# Tuning a nanobody against an actinomycete anti-sigma factor, swap by swap

The nanobody covered a surface formed mainly by β-strands of its target, an anti-sigma factor from Actinomycetota (possibly just one domain of the protein). Charged and polar side chains were interspersed there with exposed leucines. All structures and binding changes described here are computed predictions, not experimental observations.

Target sequence: MISMVGAGSERDARASIELQPQDEAGNWPMQVLVRGLEPSRDRDDFYELWLTRDGRTIASCGRFIVAGGLTTVQLSVPYGLRRYDGWVVTRAGSDEILLTTS

Starting nanobody: QVQLQESGGGLVQAGGSLRLSCAASGSISSNNVMGWYRQAPGKEREFVAAIFSLGGTEYADSVKGRFTISRDNAKNTVYLQMNSLKPEDTAVYYCAVLGINSSGDTYWGQGTQVTVSS

Structure prediction before any mutation:
């Protein structure tokens, strides 16, 4: 389980990530639960999950839309996760970190 | 379709405990997320706890340390052990199945009443 807490303007937001076993092709499936983020206004108003290293956003894990309340998302990434030290969530059109590990 | 049946609600004195159960039936993916929500009169339904298919858990801050969610995947059943109950915990508790698909479809039970008296 990877736990994320609100940062910046979304202090009450939370996310949790359950990594699933790496599949035979080398992908990392994961289930993401997000709550407390502002609902998306349209499909272009997405949120994005990123892997970070040394405080820098490096690799995208996927985009998702938030409808009011709790949102669940299935994502899958082909990355070697050992290369990264953290996770963040951002919103389309902004570099602001809304959710972070650490 | 998924059908959810809650049980275990009732009246209990403050400081007491209750255990809620919810059995899911129908077409249920093995990698679902199950959870509990509650709604007090005149309030919006609020998140209480969730459990991922591999056993990861998440709790609302108001119940962390007092409530424990668990699941039996063989029975498609989720449990909520509620300890150190307070009058503020009085609500209808709803079981939910989340994350069956990435579209965010949610299935709800009918709810079970929990009443905590002072």
């Amino acid at each position: 389980m990877i736990s994320m807490v609100g940062a910046g303007s979304e202090r009450d937001a939370r996310a949790s990530i359950e990594l699933q076993p790496q599949d035979e092709a080398g992908n990392w499936p994961m289930q993401v639960l997000v709550r407390g983020l502002e609902p998306s206004r349209d499909r272009d108003d997405f949120y994005e999950l990123w892997l970070t290293r040394d405080g820098r956003t490096i690799a995208s894990c996927g985009r998702f839309i938030v409808a009011g309340g709790l949102t669940t998302v299935q994502l899958s990434v082909p990355y070697g996760l050992r290369r990264y030290d953290g996770w963040v969530v951002t919103r389309a059109g902004s570099d602001e970190i809304l959710l972070t590990t650490s | 379709q998924v059908q959810l049946q809650e049980s275990g609600g009732g009246l209990v004195q403050a400081g007491g405990s209750l255990r809620l159960s919810c059995a899911a039936s129908g077409s249920i993916s093995s990698n679902n997320v199950m959870g509990w929500y509650r709604q007090a009169p005149g309030k919006e339904r609020e998140f209480v706890a969730a459990i991922f298919s591999l056993g990861g858990t998440e709790y609302a801050d108001s119940v962390k340390g007092r409530f424990t969610i668990s699941r039996d995947n063989a029975k498609n059943t989720v449990y909520l052990q509620m300890n150190s109950l307070k009058p503020e915990d009085t609500a209808v508790y709803y079981c939910a199945v989340l994350g069956i698909n990435s579209s965010g479809d949610t299935y709800w039970g009918q709810g079970t009443q929990v009443t905590v008296s002072s």

Residues are numbered sequentially along each chain, not by an antibody scheme. The target's strands presented R14, S16, E18, Q31, L33, R35, L70 and T72, and its loops added M1 and Q20. The binder's CDR2 lay across S16, E18 and L33, CDR1 reached Q31, CDR3 met T72, and the framework touched R14, R35 and L70.

In each round, a script made one or two swaps in the parent sequence, meaning the best design up to that point.

## 1. G56R

The G56R mutant was predicted to bind far less avidly than the parent sequence. In CDR2, G56 had hydrogen-bonded through its backbone to the target's E18. Arginine might seem a natural partner for that glutamate, but the complex could no longer be modelled with confidence. A long side chain may have disturbed a turn suited to glycine, and the swap was dropped.

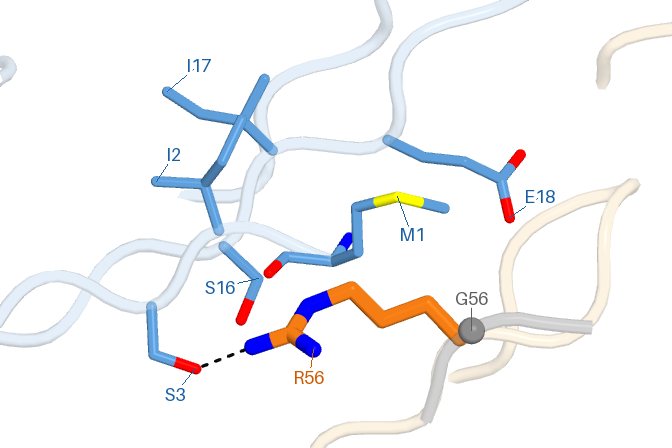
G56R near the target's M1, S3, S16 and E18, with the old side chain gray, the new one orange and target residues blue. Throughout, dashed lines are the polar contacts of just the one model drawn; the description keeps to bonds found in a majority of the models.

## 2. A50F

A50F rendered the binder neither more nor less potent in the model. A50, in CDR2, had only grazed the target's L33, whereas phenylalanine rested against L33 and L70. The binder's W108 also reached L70, and its E58 gained a hydrogen bond to the target's S3. However, the salt bridges from binder E58 to target R35 and binder D61 to target R14 disappeared. Gains and losses plausibly cancelled, and alanine stayed.

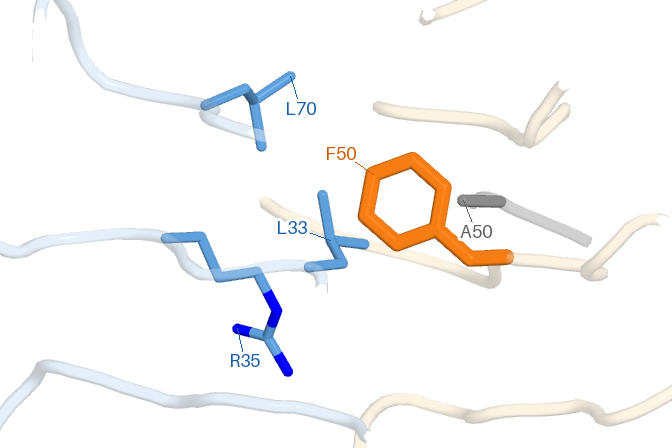
A50F beside the target's L33, R35 and L70.

## 3. V33I

Checked in silico, V33I looked like an upgrade. In CDR1, valine had scarcely reached the target's Q31 and L33, while isoleucine fitted against Q31 and T72. The binder's N101 gained a hydrogen bond to the backbone of target Q74, although framework Y37 left target L70. One extra carbon probably filled spare room while preserving valine's branched shape. V33I entered the parent sequence.

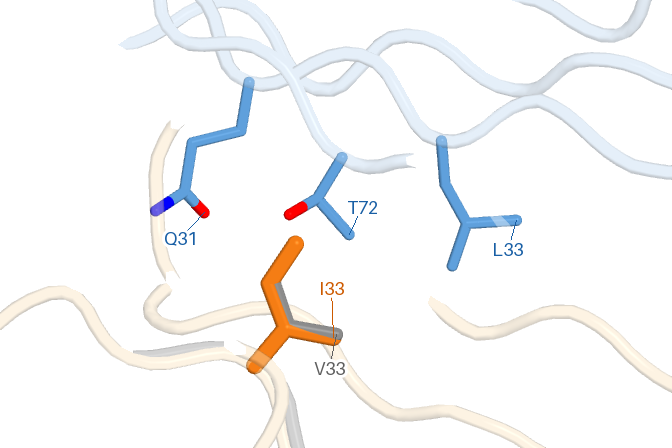
V33I among the target's Q31, L33 and T72.

## 4. F52Y and G56D

Under F52Y and G56D together, predicted binding was much worse. Both lay in CDR2, where F52 had nestled among the target's M1, S16, E18, Q31 and L33, and G56 had bonded to E18. No reliable arrangement emerged for the variant. Aspartate could have repelled E18, or the tyrosine hydroxyl could have crowded the site, but this round could not separate them. Neither was kept.

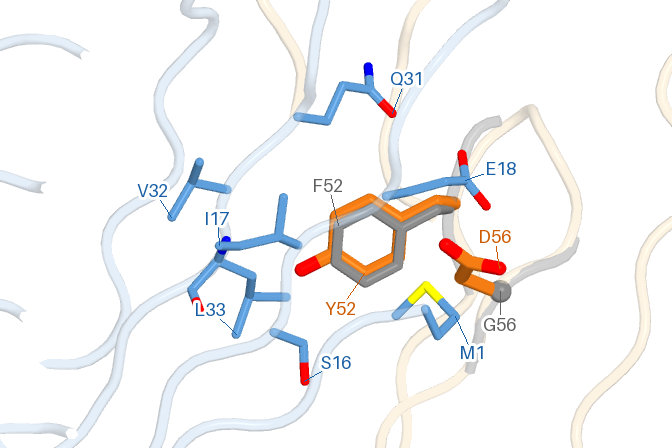
F52Y and G56D laid onto the earlier design's pose, near the target's M1, S16, E18, Q31 and L33.

## 5. I33P

The I33P mutant was expected to bind less avidly than the parent sequence. Proline still touched the target's T72 but lost Q31. The binder's S53 also lost a hydrogen bond to Q31, while L98 and G99 lost their hold on T72. Proline's short reach and constrained backbone seemed to unsettle the neighbouring loops, so isoleucine remained.

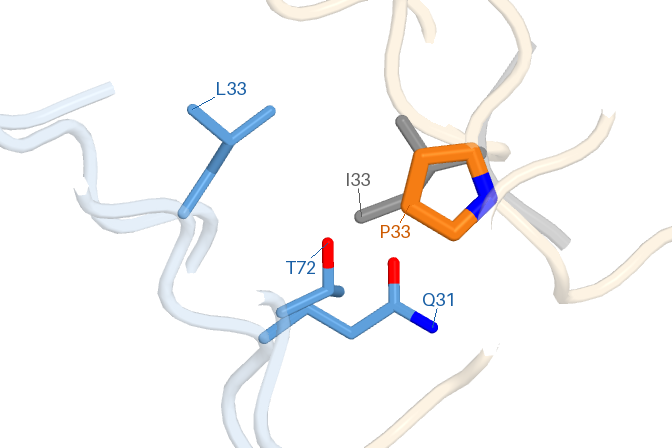
I33P with the target's Q31, L33 and T72.

## 6. G99P

G99P rendered the binder more potent, by prediction. This CDR3 position kept its backbone hydrogen bond to the target's T72. Next door, the binder's I100 gained a backbone-to-backbone bond with target Q74, while N101 gave up its bonds to T72 and Q74. Proline restricts backbone motion, so it may have held the loop in a shape suited to the target strand. The swap was carried forward.

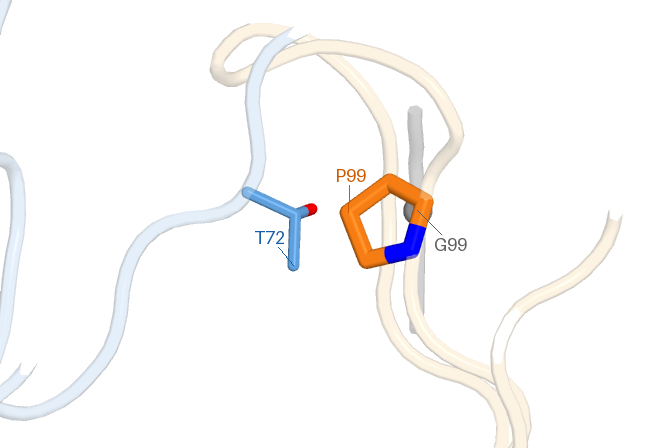
G99P next to the target's T72.

## 7. L54K

In silico, L54K looked like a major downgrade. In CDR2, L54 had leaned on the target's E18 and Q20 and made a backbone hydrogen bond to E18. Lysine kept all of this and reached P21 too, though the binder's S53 lost its backbone bond to E18. That hinted at a shifted loop, but the contacts did not explain so large a drop. Leucine stayed.

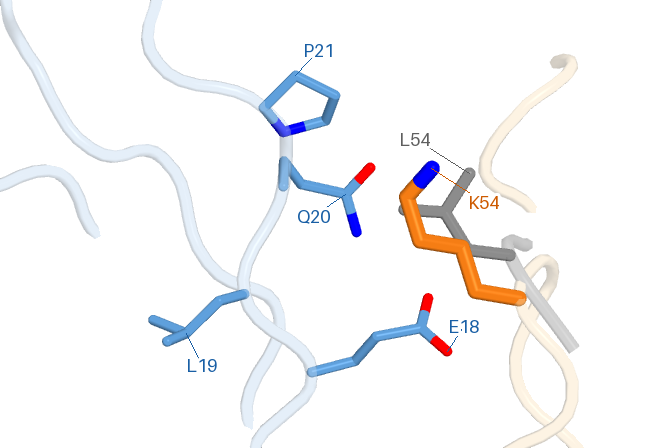
L54K alongside the target's E18, L19, Q20 and P21.

## 8. L98I

Under L98I, modelled binding was worse. In CDR3, leucine had touched the target's T72, and isoleucine added L70. The binder's I100 gained contact with target Q31 and Q74, and N101 bonded to Q74 again. Against that, binder I33 left Q31 and I100 lost its backbone pairing with Q74. Branching closer to the backbone may have nudged the loop into a poorer fit despite the new contacts. The swap was discarded.

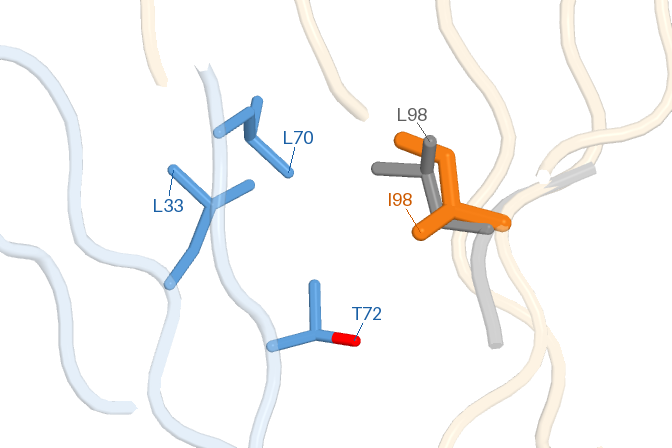
L98I near the target's L33, L70 and T72.

## 9. F52Y and I100L

The F52Y/I100L mutant was predicted to bind far less avidly than the parent sequence. It also docked differently. Y52 left the phenylalanine's site for the target's W28 and L81, hydrogen-bonding to the backbone of L81 and R82. In CDR3, L100 touched target L19 and L81 instead of pairing with Q74. These contacts belonged to another binding mode and could not show which swap was responsible. Both were dropped.

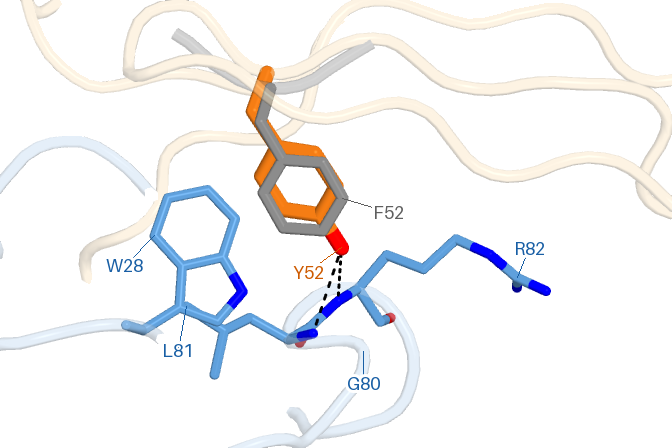
F52Y near the target's W28, G80, L81 and R82, with the old binder laid onto the new pose.

## 10. L54G

L54G rendered the binder less potent in the calculation. Glycine retained the backbone bond to the target's E18 but had no side chain to lay against E18 and Q20. The binder's S53 and G55 lost backbone bonds to E18, and S53 also lost its bond to target Q31. Leucine, which was retained, apparently helped seat the whole CDR2 turn.

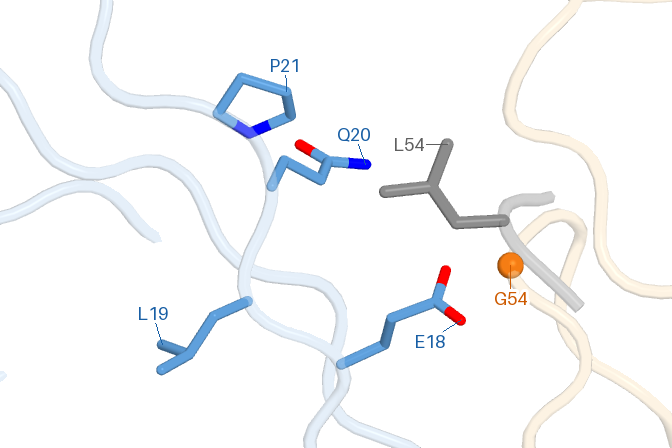
L54G beside the target's E18, L19, Q20 and P21.

## 11. F52I

Checked computationally, F52I looked like a severe downgrade. Phenylalanine's contacts, from the target's M1 across to L33, gave way to a complex too uncertain to interpret. Isoleucine is also hydrophobic, but it is shorter and lacks a flat ring, suggesting that shape mattered here. The parent sequence stood.

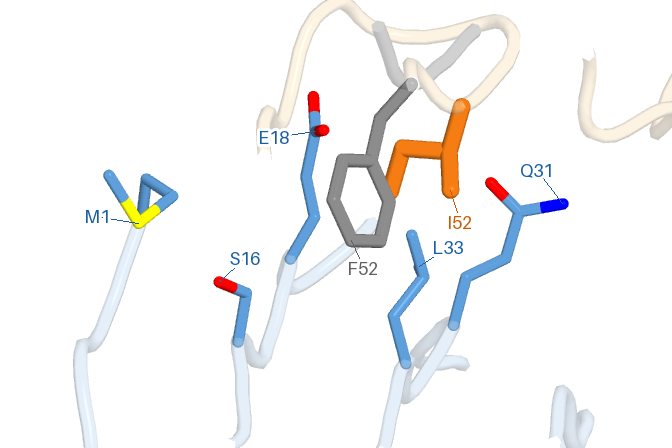
F52I among the target's M1, S16, E18, Q31 and L33.

## 12. F52L and P99V

Under F52L and P99V, binding was expected to be worse. L52 kept the target's E18, Q31 and L33 but fell short of M1 and S16. V99 preserved the backbone bond to target T72, while binder I100 lost its pairing with Q74. A less well filled site, a looser CDR3, or both could have been responsible. Neither swap was adopted.

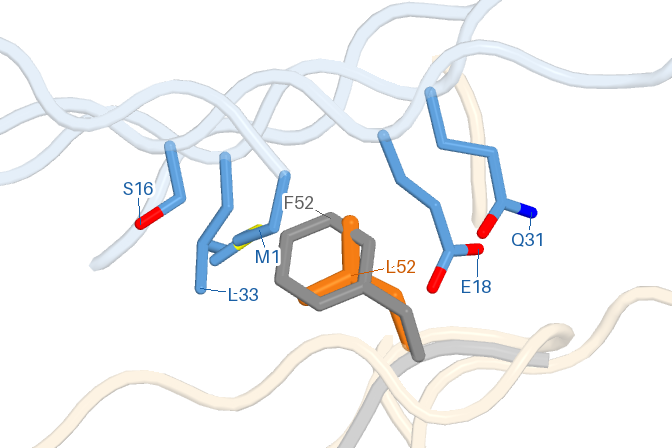
F52L with the target's M1, S16, E18, Q31 and L33.

## 13. L54S

The L54S mutant was predicted to bind much less avidly than the parent sequence. Serine hydrogen-bonded to the target's E18 but gave up leucine's snug contact with E18 and Q20. The binder's S53 lost bonds to E18 and Q31, and I33 left target T72. Lysine, glycine and serine had each cost S53 its backbone bond to E18, suggesting that leucine positioned its neighbour. Why glycine was least harmful remained unclear, and L54 stayed.

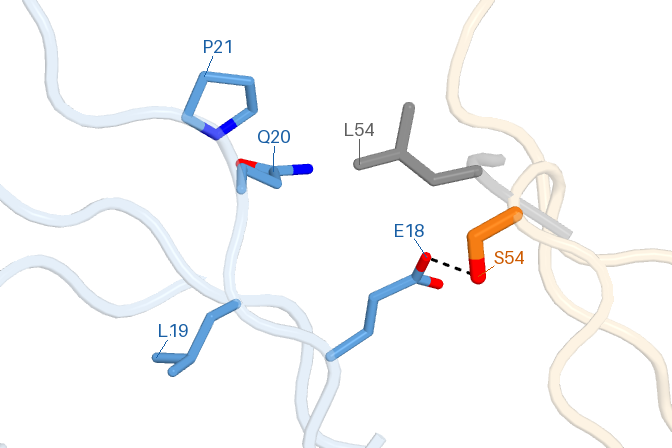
L54S near the target's E18, L19, Q20 and P21.

## 14. S102F

S102F rendered the binder less potent, according to the model. In CDR3, S102 had paired backbone to backbone with the target's T72. Phenylalanine only brushed T72, and the binder's I100 lost its pairing with target Q74. The bulky ring probably pushed the loop off the strand, and it was not kept.

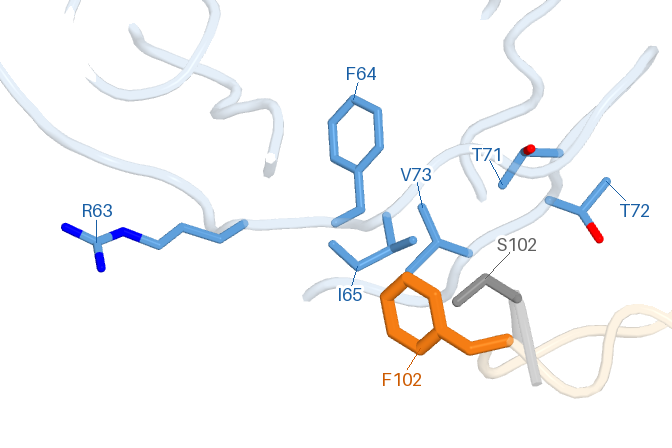
S102F near the target's R63, F64, I65, T71, T72 and V73.

## 15. F52D and Y59S

In silico, F52D with Y59S looked like a steep downgrade. In CDR2, F52 had covered the patch around the target's L33, and Y59 had made a backbone bond to target R35. The variant could not be placed with confidence. Burying aspartate beside target E18 would plausibly be costly, but neither swap was tested alone, and both were set aside.

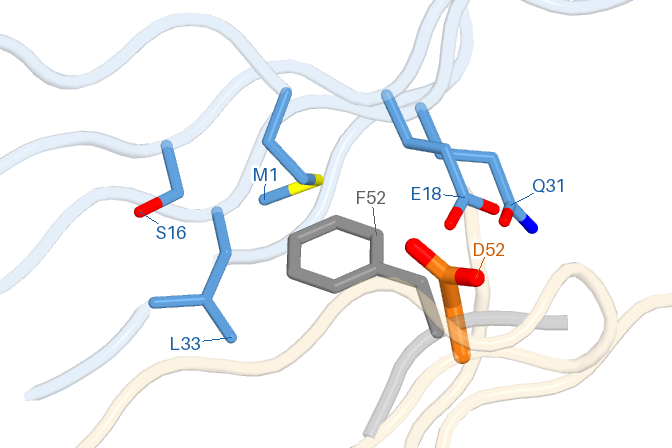
F52D laid onto the earlier design's pose, among the target's M1, S16, E18, Q31 and L33.

## 16. F52Y

Under F52Y alone, computed binding was far worse. No trustworthy complex formed, so this swap was enough to account for the drops in rounds 4 and 9, although its partners were not thereby shown to be harmless. Tyrosine adds only a hydroxyl to phenylalanine. The site between the target's M1, S16, E18, Q31 and L33 may have offered that group neither room nor a well-placed partner. F52 remained.

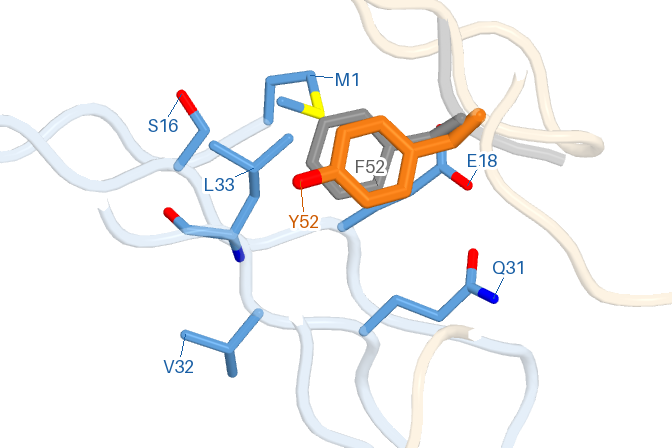
F52Y laid onto the earlier design's pose, near the target's M1, S16, E18, Q31, V32 and L33.

## 17. Y59E

The Y59E mutant was expected to bind about as well as the parent sequence. Glutamate made the same backbone hydrogen bond to the target's R35 as tyrosine had. The contact needed no side chain, which probably explained why such a chemical change mattered so little. Tyrosine was kept.

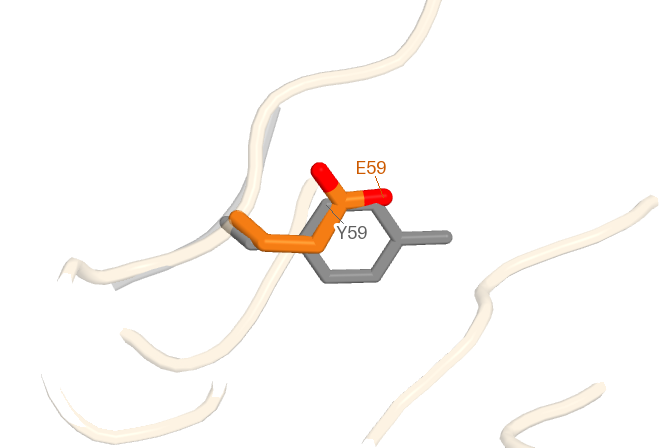
Y59E, with no target residue close enough to be drawn.

## 18. G56Y

G56Y rendered the binder less potent, as modelled. Tyrosine kept the backbone bond to the target's E18 and lay against M1 and E18, while binder S53 gained a hydrogen bond to E18. These added contacts did not explain the decline. Together with G56R, it suggested that the turn preferred glycine's backbone freedom, and glycine stayed.

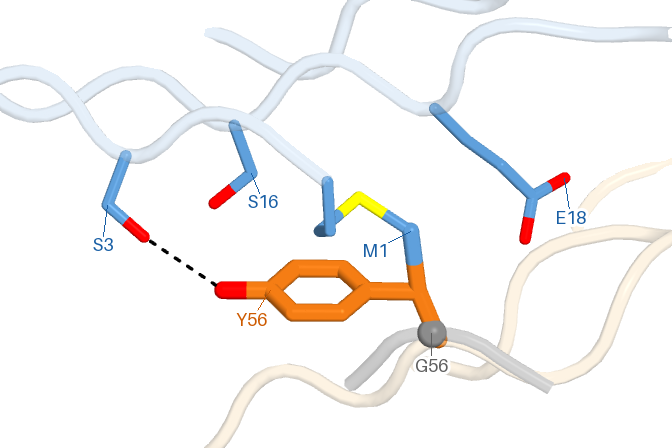
G56Y beside the target's M1, S3, S16 and E18.

## 19. E58D and S102N

Checked in silico, E58D with S102N looked like an upgrade. In CDR2, the shorter D58 kept the hydrogen bond to the target's S16 and the salt bridge to R35, and also nestled against S16. In CDR3, N102 preserved the pairing with target T72, touched T71 and hydrogen-bonded to the backbone of I65. Binder S53 gained a bond to target E18, and N101 bonded to Q74 as I100 let go. Both compact polar residues seemed to suit their surroundings, but neither could be credited alone. Both were kept.

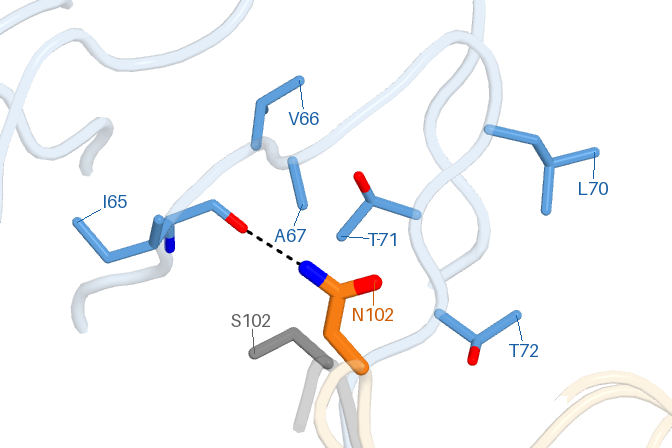
S102N near the target's I65, V66, A67, L70, T71 and T72.

## The resulting design

The best design carried V33I, E58D, G99P and S102N. It was predicted to bind far better than the starting nanobody, with a confidently modelled interface.

Final sequence: QVQLQESGGGLVQAGGSLRLSCAASGSISSNNIMGWYRQAPGKEREFVAAIFSLGGTDYADSVKGRFTISRDNAKNTVYLQMNSLKPEDTAVYYCAVLPINNSGDTYWGQGTQVTVSS

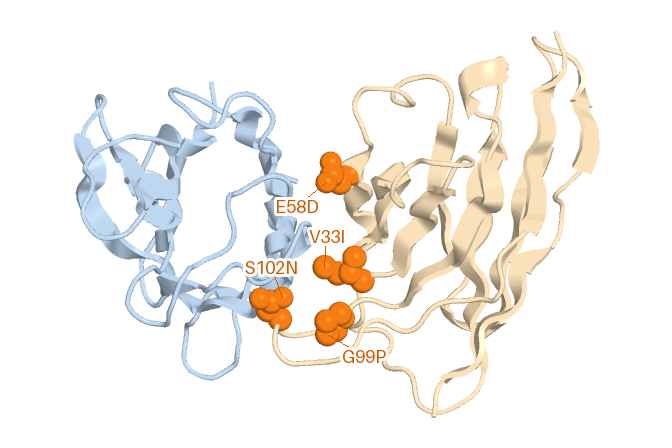
The whole final complex, with the target pale blue, the binder pale orange and side chains that differ from the start shown as orange spheres.

## What this target wants from a binder

The predictions favored a CDR2 with phenylalanine at 52, covering the target's L33 and its neighbours, leucine at 54 against target E18 and Q20, and glycine at 56. These appeared to seat a turn that hydrogen-bonded to E18, largely through its backbone. Acidic binder residues at 58 and 61 met the target's R35 and R14, while position 59 tolerated either tyrosine or glutamate.

Around the target's Q31 and T72, the model preferred isoleucine at binder position 33, leucine at 98 and proline at 99. At 102 it favored a small polar residue that preserved backbone pairing with T72, with asparagine tested only alongside D58.

The predictions argued against replacing the binder's F52, even with tyrosine, and against lysine, serine or glycine at 54, large side chains at 56, proline at 33 and phenylalanine at 102. Extra contacts or an opposite charge near the target's E18 did not suffice. The favored swaps generally added fit or rigidity while leaving the loops seated on the target's strands.